The target was an antibiotic biosynthesis monooxygenase from Cyanophyceae. Its site was a largely hydrophobic surface where helices met an exposed strand edge and the loop leading into it, with charged residues at either end.

Target sequence: MPEKLTLIGRLQAKPGKENALRNALIKLVPLSRAEAGCINYDLHEVLDTPGLFLLYENWTDRAALDLHFSLPHSQEFASITLDLLAEPLQVIAMRKITPPVSLNH

Starting minibinder, 66 residues: SEEEELEEKLKELLKKAETGDPEEVKKEFKEFKEKHEEILKKNIQLYVYAFFVKPIISQQLKRAEQ

This is the structural model for those sequences.
Amino acid sequence: MPEKLTLIGRLQAKPGKENALRNALIKLVPLSRAEAGCINYDLHEVLDTPGLFLLYENWTDRAALDLHFSLPHSQEFASITLDLLAEPLQVIAMRKITPPVSLNH
Amino acid sequence: SEEEELEEKLKELLKKAETGDPEEVKKEFKEFKEKHEEILKKNIQLYVYAFFVKPIISQQLKRAEQ
């Protein structure tokens, strides 16, 4: 059974590029969410750290993530990161270690 | 660990793509991928870093032609 993949993406804008990065990420969100393999794709700005953003993502399996990176919106975003990011995108891949939530008792 | 060393090498390649000769970085990246193919396929964090190297090199090559 393919295992769900959970990621935290960390993106720090270069000084002076904070709004440009925010806008690029805001545009990326609906395109990523439209992918069939995207469970969620949620953009956060970190409080009190200007230009630092976190993406919280869940993908149905590894193949869904591979497809995501192959799509034009992902490749376009990657091509502009040289101008926007102070350091390379940092990714943390993880899985939940707490019990599943019971629904409908 | 080997994963930590490879991550640092990929970060170096990304930085070289920003400031160095993009043709040299392209060659280094190809050799890196061929040498570490199996671990890059399995380690998601390394996979994502490697995903960014090629588009950045392509952008730098385009800029060099202008």
């Amino acid at each position: 059974m393919p295992e769900k993949l959970t990621l935290i993406g960390r993106l720090q804008a270069k000084p002076g590029k904070e709004n440009a990065l925010r806008n690029a990420l805001i545009k990326l969100v609906p395109l990523s969410r439209a992918e069939a393999g995207c469970i969620n794709y949620d953009l956060h700005e970190v409080l009190d750290t200007p230009g630092l953003f976190l993406l919280y993502e869940n993908w149905t399996d590894r193949a869904a993530l591979d497809l995501h990176f192959s799509l034009p919106h992902s490749q376009e975003f990657a091509s502009i990161t040289l101008d926007l990011l102070a350091e390379p995108l940092q990714v943390i891949a993880m899985r939940k270690i707490t019990p599943p939530v019971s629904l409908n008792h | 660990s080997e994963e930590e060393e490879l991550e640092e090498k990929l970060k170096e390649l990304l930085k070289k793509a920003e400031t160095g000769d993009p043709e040299e970085v392209k060659k280094e990246f190809k050799e890196f991928k061929e040498k570490h193919e199996e671990i890059l396929k399995k380690n998601i964090q390394l996979y994502v870093y490697a995903f960014f190297v090629k588009p950045i090199i392509s952008q730098q090559l385009k800029r060099a032609e202008q």

The binder lay against the site mainly through helix 3, which ran from target L5, R62 and D66, past F69 and V91, to L82 and D83. Helices 1 and 2 met the margins. Each candidate carried mutations in the best binder so far, called the parent. All structures and outcomes described here were computed from models of the interface, and none was measured.

F52N reduced predicted binding. In the parent, this helix 3 phenylalanine rested against target A78, T81 and L89, between helix and loop. With asparagine, the binder could not be placed reliably, which suggested that a small polar amide was a poor substitute for the ring on this nonpolar patch.

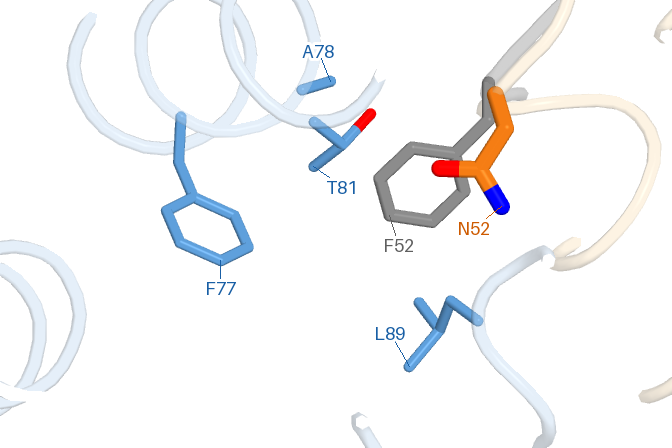
F52N beside target F77, A78, T81 and L89, with the old side chain in gray, the new one in orange and target residues in blue. Dashes in these pictures mark polar contacts in a single prediction; the text goes by what most predictions agree on, which may be fewer bonds.

With L14M, Y47Q and V48W together, computed binding went down sharply. L14 on helix 1 had touched target P88. On helix 3, Y47 had lain against target R62, D66 and F69 and hydrogen-bonded to D66, while V48 met target F69 and V91. No dependable arrangement emerged. Crowding by tryptophan or loss of the tyrosine could have contributed, but the effects were not separable.

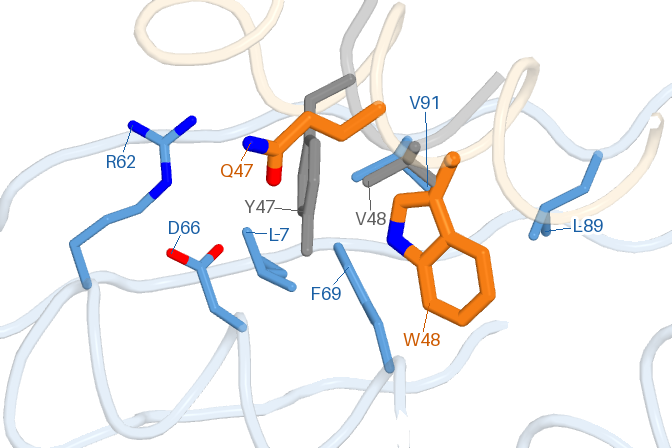
V48W and Y47Q with target R62, D66, F69 and V91.

K41R left predicted binding essentially unchanged. This helix 2 residue made a backbone hydrogen bond with target R62 both before and after, so swapping one long basic side chain for another appeared to matter little. The parent kept its lysine.

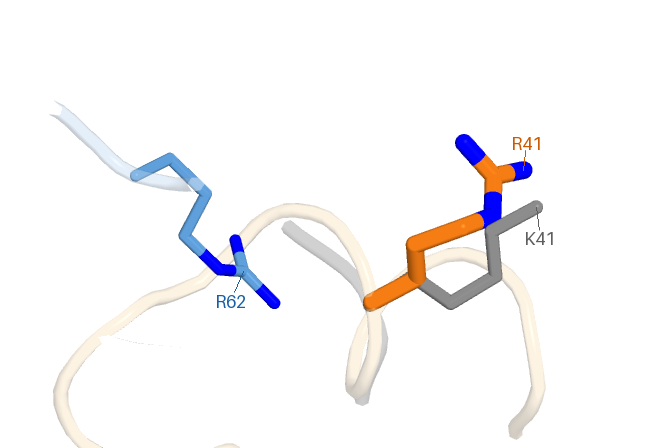
K41R next to target R62.

The combination of E18K, L40R and I56Q was computed to be strongly unfavorable. E18 on helix 1 and I56 on helix 3 had both leaned on target L82, whereas L40 on helix 2 only grazed target R62. The candidate's position on the target was uncertain. It had lost two hydrophobic side chains and reversed a charge, which might have disturbed either the interface or the binder's own fold.

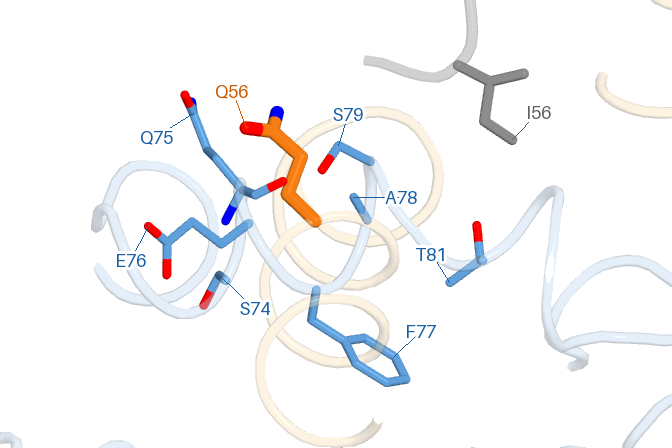
I56Q, overlaid on the parent's pose, with target F77, A78, S79 and T81.

I44L, F52I and R63E, all on helix 3, were predicted to destabilize the complex. I44 had sat among target L5, R62 and A93, F52 had covered target A78, T81 and L89, and binder R63 had formed a salt bridge with target D83. The model gave no trustworthy new contacts. Altered hydrophobic shapes and an acid facing an acid were both plausible costs.

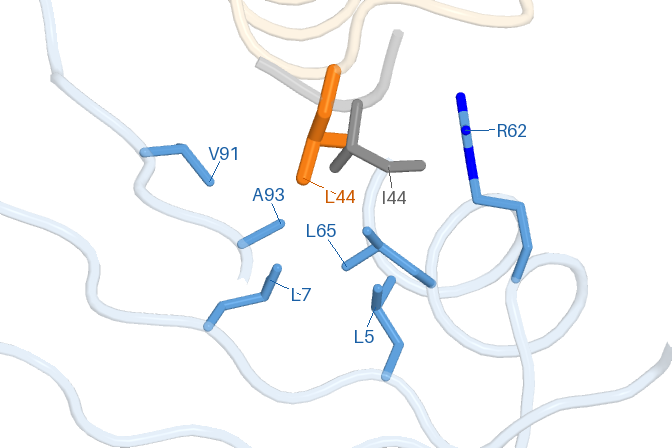
I44L among target L5, L7, R62, L65, V91 and A93.

Computed binding fell with Q59D. The glutamine, late in helix 3, had only brushed target S79, and the aspartate made no consistent contact. Binder F52 gained a contact with target F77, so the contacts alone did not explain the loss. Aspartate's poor helix propensity, or its charge near target D83, may have been responsible.

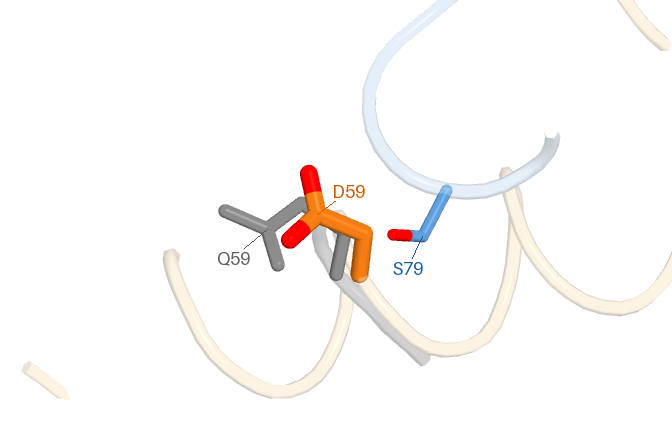
Q59D opposite target S79.

Q60Y made no appreciable difference to predicted binding and was not retained. Either side chain at this helix 3 position lay on target L82. Binder Q45 added a hydrogen bond to the backbone of target A93, and binder F52 reached target F69 and F77, while binder E18 left target L82. The added contacts did not amount to a better candidate.

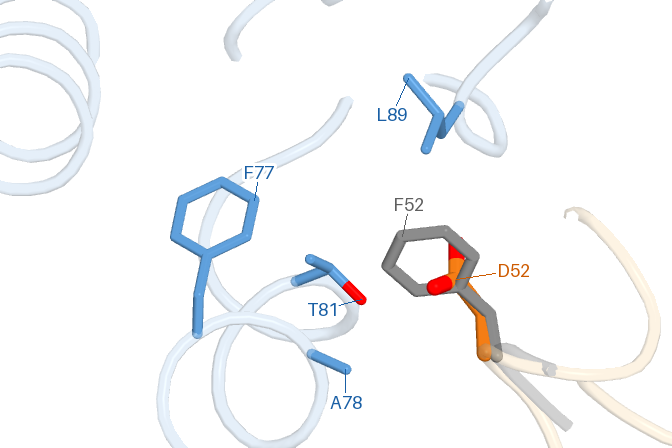
Q60Y with target L82.

Predicted binding was about the same after Y49P. The helix 3 tyrosine had covered target P88 and Q90, whereas proline only skimmed target L89 and V91. Binder Q45 moved its hydrogen bond from the backbone of target V91 to that of A93, binder F51 lost target S74 and A78, and binder F52 gained target F77. The ring at 49 therefore seemed dispensable, though the parent stayed as it was.

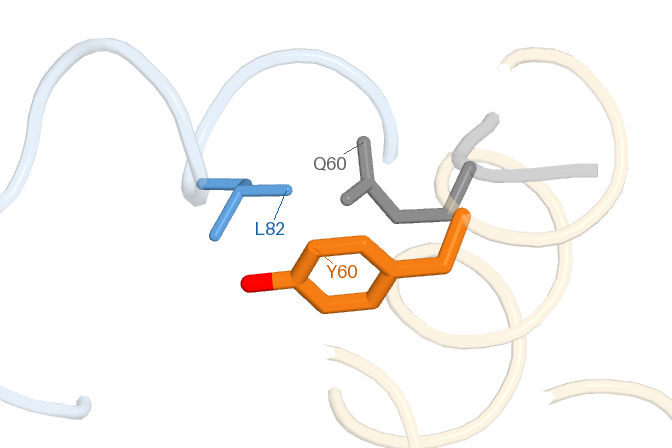
Let-in close-up of Y49P alongside target P88, L89, Q90 and V91.



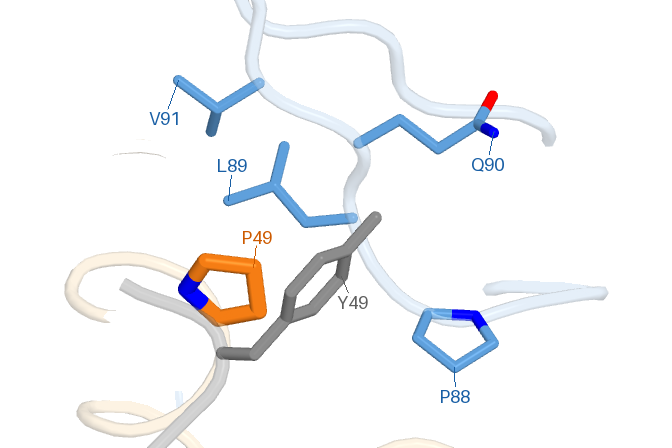
Y49P alongside target P88, L89, Q90 and V91.

E18M, Y47F and F51I greatly reduced predicted binding. Binder E18 had touched target L82, the Y47 side chain had hydrogen-bonded to target D66, and F51 on helix 3 had spread across target F69, S74, Q75 and A78. No convincing complex was obtained. Removing the hydroxyl at 47 or the broad ring at 51 could have mattered, but neither was tested alone.

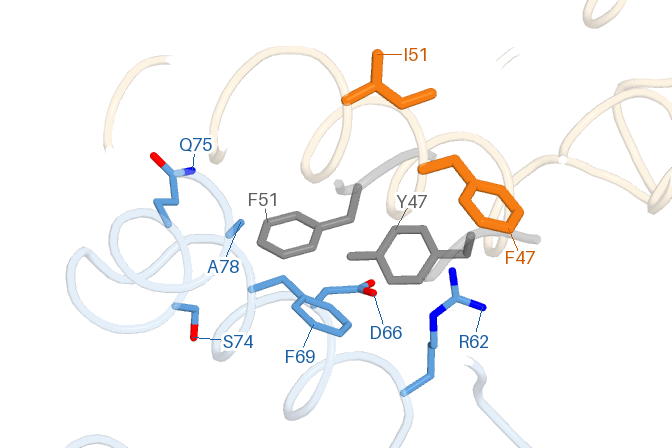
F51I and Y47F, overlaid on the parent's pose, with target D66, F69, S74, Q75 and A78.

K11Q, K41I and K42P were predicted to destabilize the complex severely. K11 on helix 1 had been at the edge of target P88. On helix 2, K41 had made the backbone hydrogen bond with target R62, which binder K42 scarcely reached. The candidate had no well-defined placement. Proline might have distorted the end of helix 2, although the other mutations could not be excluded.

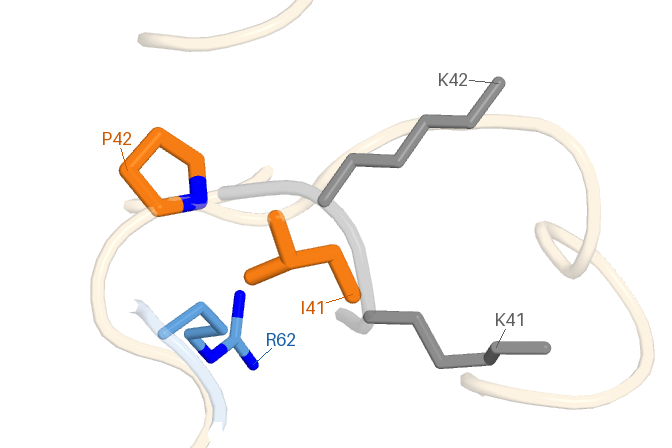
K41I and K42P, overlaid on the parent's pose, near target R62.

K15R, I56A and Q59K improved predicted binding, and this candidate became the parent. Position 15 on helix 1 had no lasting target contact with either residue, and A56 still met target L82 despite its smaller size. K59 replaced a glancing contact with target S79 by a salt bridge to target D83. That charge pairing was an attractive explanation, consistent with Q59D, but it was not isolated.

Elsewhere, binder I44 shifted from target A93 to V91, binder Y49 hydrogen-bonded to target Q90, and binder F52 reached target L85. Binder Y47 no longer lay against target R62.

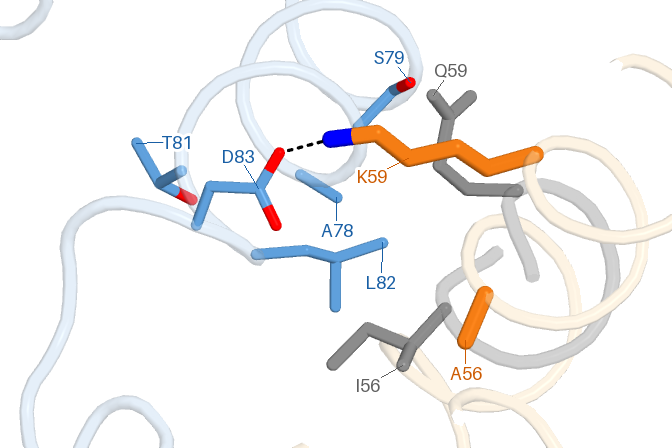
Q59K and I56A with target A78, S79, T81, L82 and D83.

K42R was computed to be neutral relative to the new parent and was not carried forward. Arginine, like lysine, made only a marginal contact with target R62 from helix 2, and the swap preserved the charge.

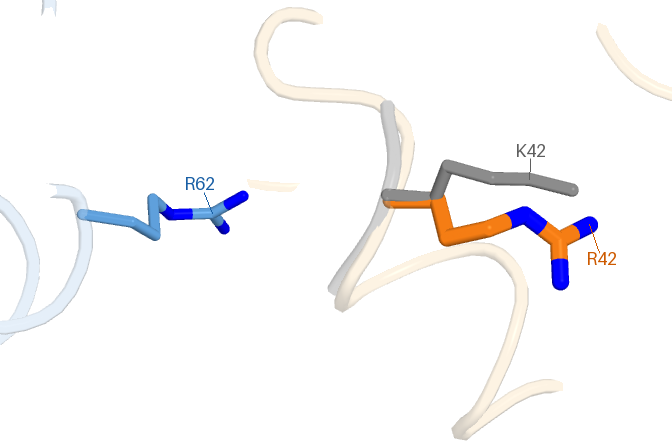
K42R near target R62.

Computed binding dropped steeply with K41W, Y47L and F52L. In the parent, K41 had kept its backbone bond with target R62, Y47 had engaged target D66 and F69, and F52 had nestled among target A78, L82, L85, P88 and L89. The candidate's binding mode was unresolved. The leucines preserved hydrophobicity but not ring shape or the hydroxyl, a possible cause that could not be separated from the added tryptophan.

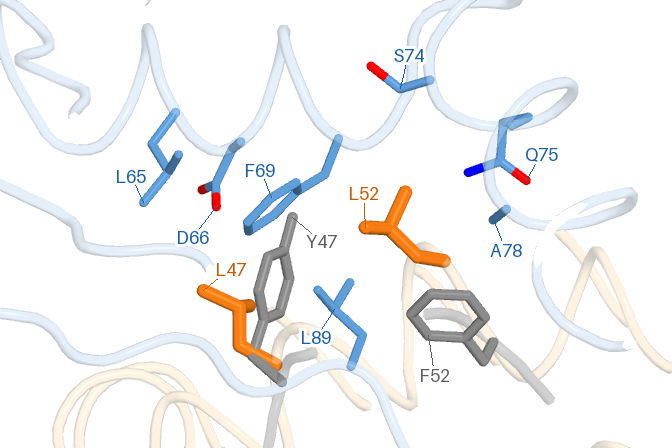
F52L and Y47L with target D66, F69, A78 and L89.

P55V greatly improved predicted binding and was carried into the parent. Valine contacted target A78 and S79 just as proline had, so no new partner explained the gain. Position 55 lay within helix 3, where proline cannot donate a backbone hydrogen bond. Valine may have allowed a more regular helix while keeping a compact nonpolar group against the target.

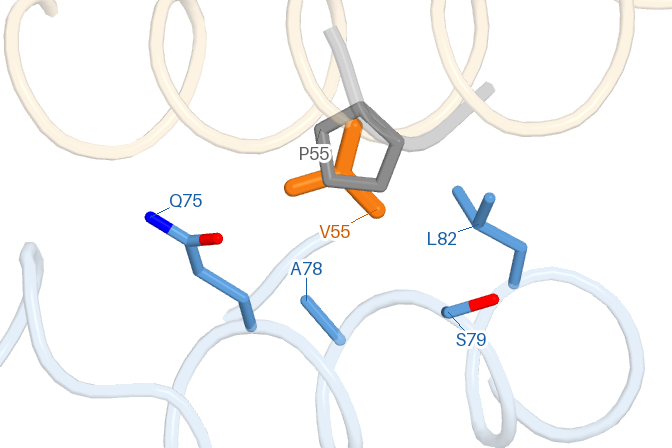
P55V with target Q75, A78, S79 and L82.

Together, L14V, I44E and K59S were computed to be highly unfavorable. V14 still met target P88, but E44 lost target V91 while keeping L5. S59 retained a hydrogen bond to the backbone of target S79 but lost the salt bridge to target D83. The binder shifted, with its Q45 leaving target L89 and Q90 and bonding to the A93 backbone, its Y47 leaning on target R62 instead of D66, and its E18 returning to target L82. An acid on a hydrophobic patch and the missing charge pair were both likely costs.

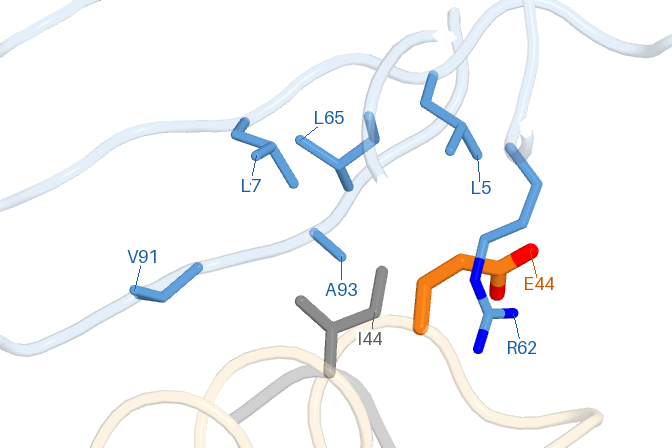
I44E among target L5, L7, R62, L65, V91 and A93.

Y47I, V48I and Y49W lowered predicted binding. I47 gave up the hydrogen bond to target D66 and the packing against D66 and F69, and only grazed target R62. I48 kept target F69, L89 and V91, W49 kept target P88, and binder I44 gained target L65. The lost contacts pointed to position 47, although the combined mutations left that an inference.

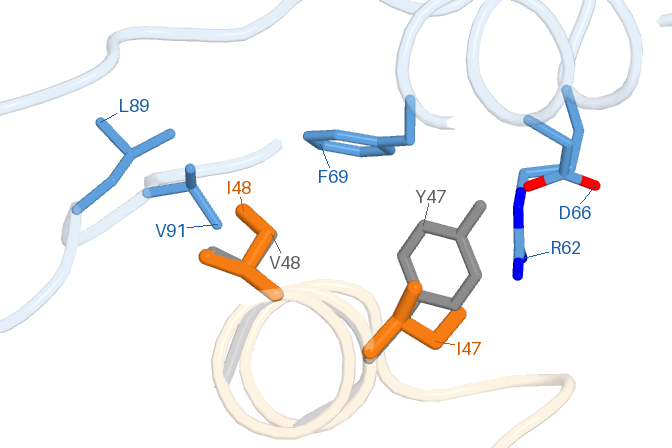
V48I and Y47I with target R62, D66, F69, L89 and V91.

The best design overall carried K15R, P55V, I56A and Q59K, and its predicted binding was far better than that of the starting design.

Final sequence: SEEEELEEKLKELLRKAETGDPEEVKKEFKEFKEKHEEILKKNIQLYVYAFFVKVAISKQLKRAEQ

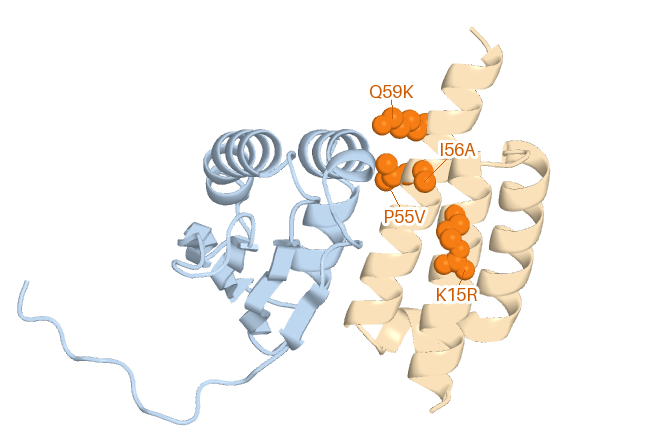
The whole final complex, with the target in pale blue, the binder in pale orange and side chains that differ from the start as orange spheres.

The predictions favored a binder whose helix 3 presented a hydrophobic face with specific polar partners at its edges. Aliphatic I44 and V48 covered target L5, F69, L89 and V91, while Q45 hydrogen-bonded to the backbone of target L89 and V91. Aromatic residues filled the middle, with Y47 on target D66 and F69, F51 on target F69, Q75 and A78, and F52 between target A78 and the loop. Every candidate that replaced one of these three rings fared worse, although only F52 was changed alone.

Further along, the predictions favored valine over proline at 55, the clearest gain from a single mutation. They accommodated alanine at 56 against target L82 and favored a design with lysine at 59 facing target D83. Arginine at 41 or 42, proline at 49 and tyrosine at 60 made little difference. The models argued against a small polar residue at 52 and aspartate at 59 and, less directly, against charge at 44 or great bulk at 48.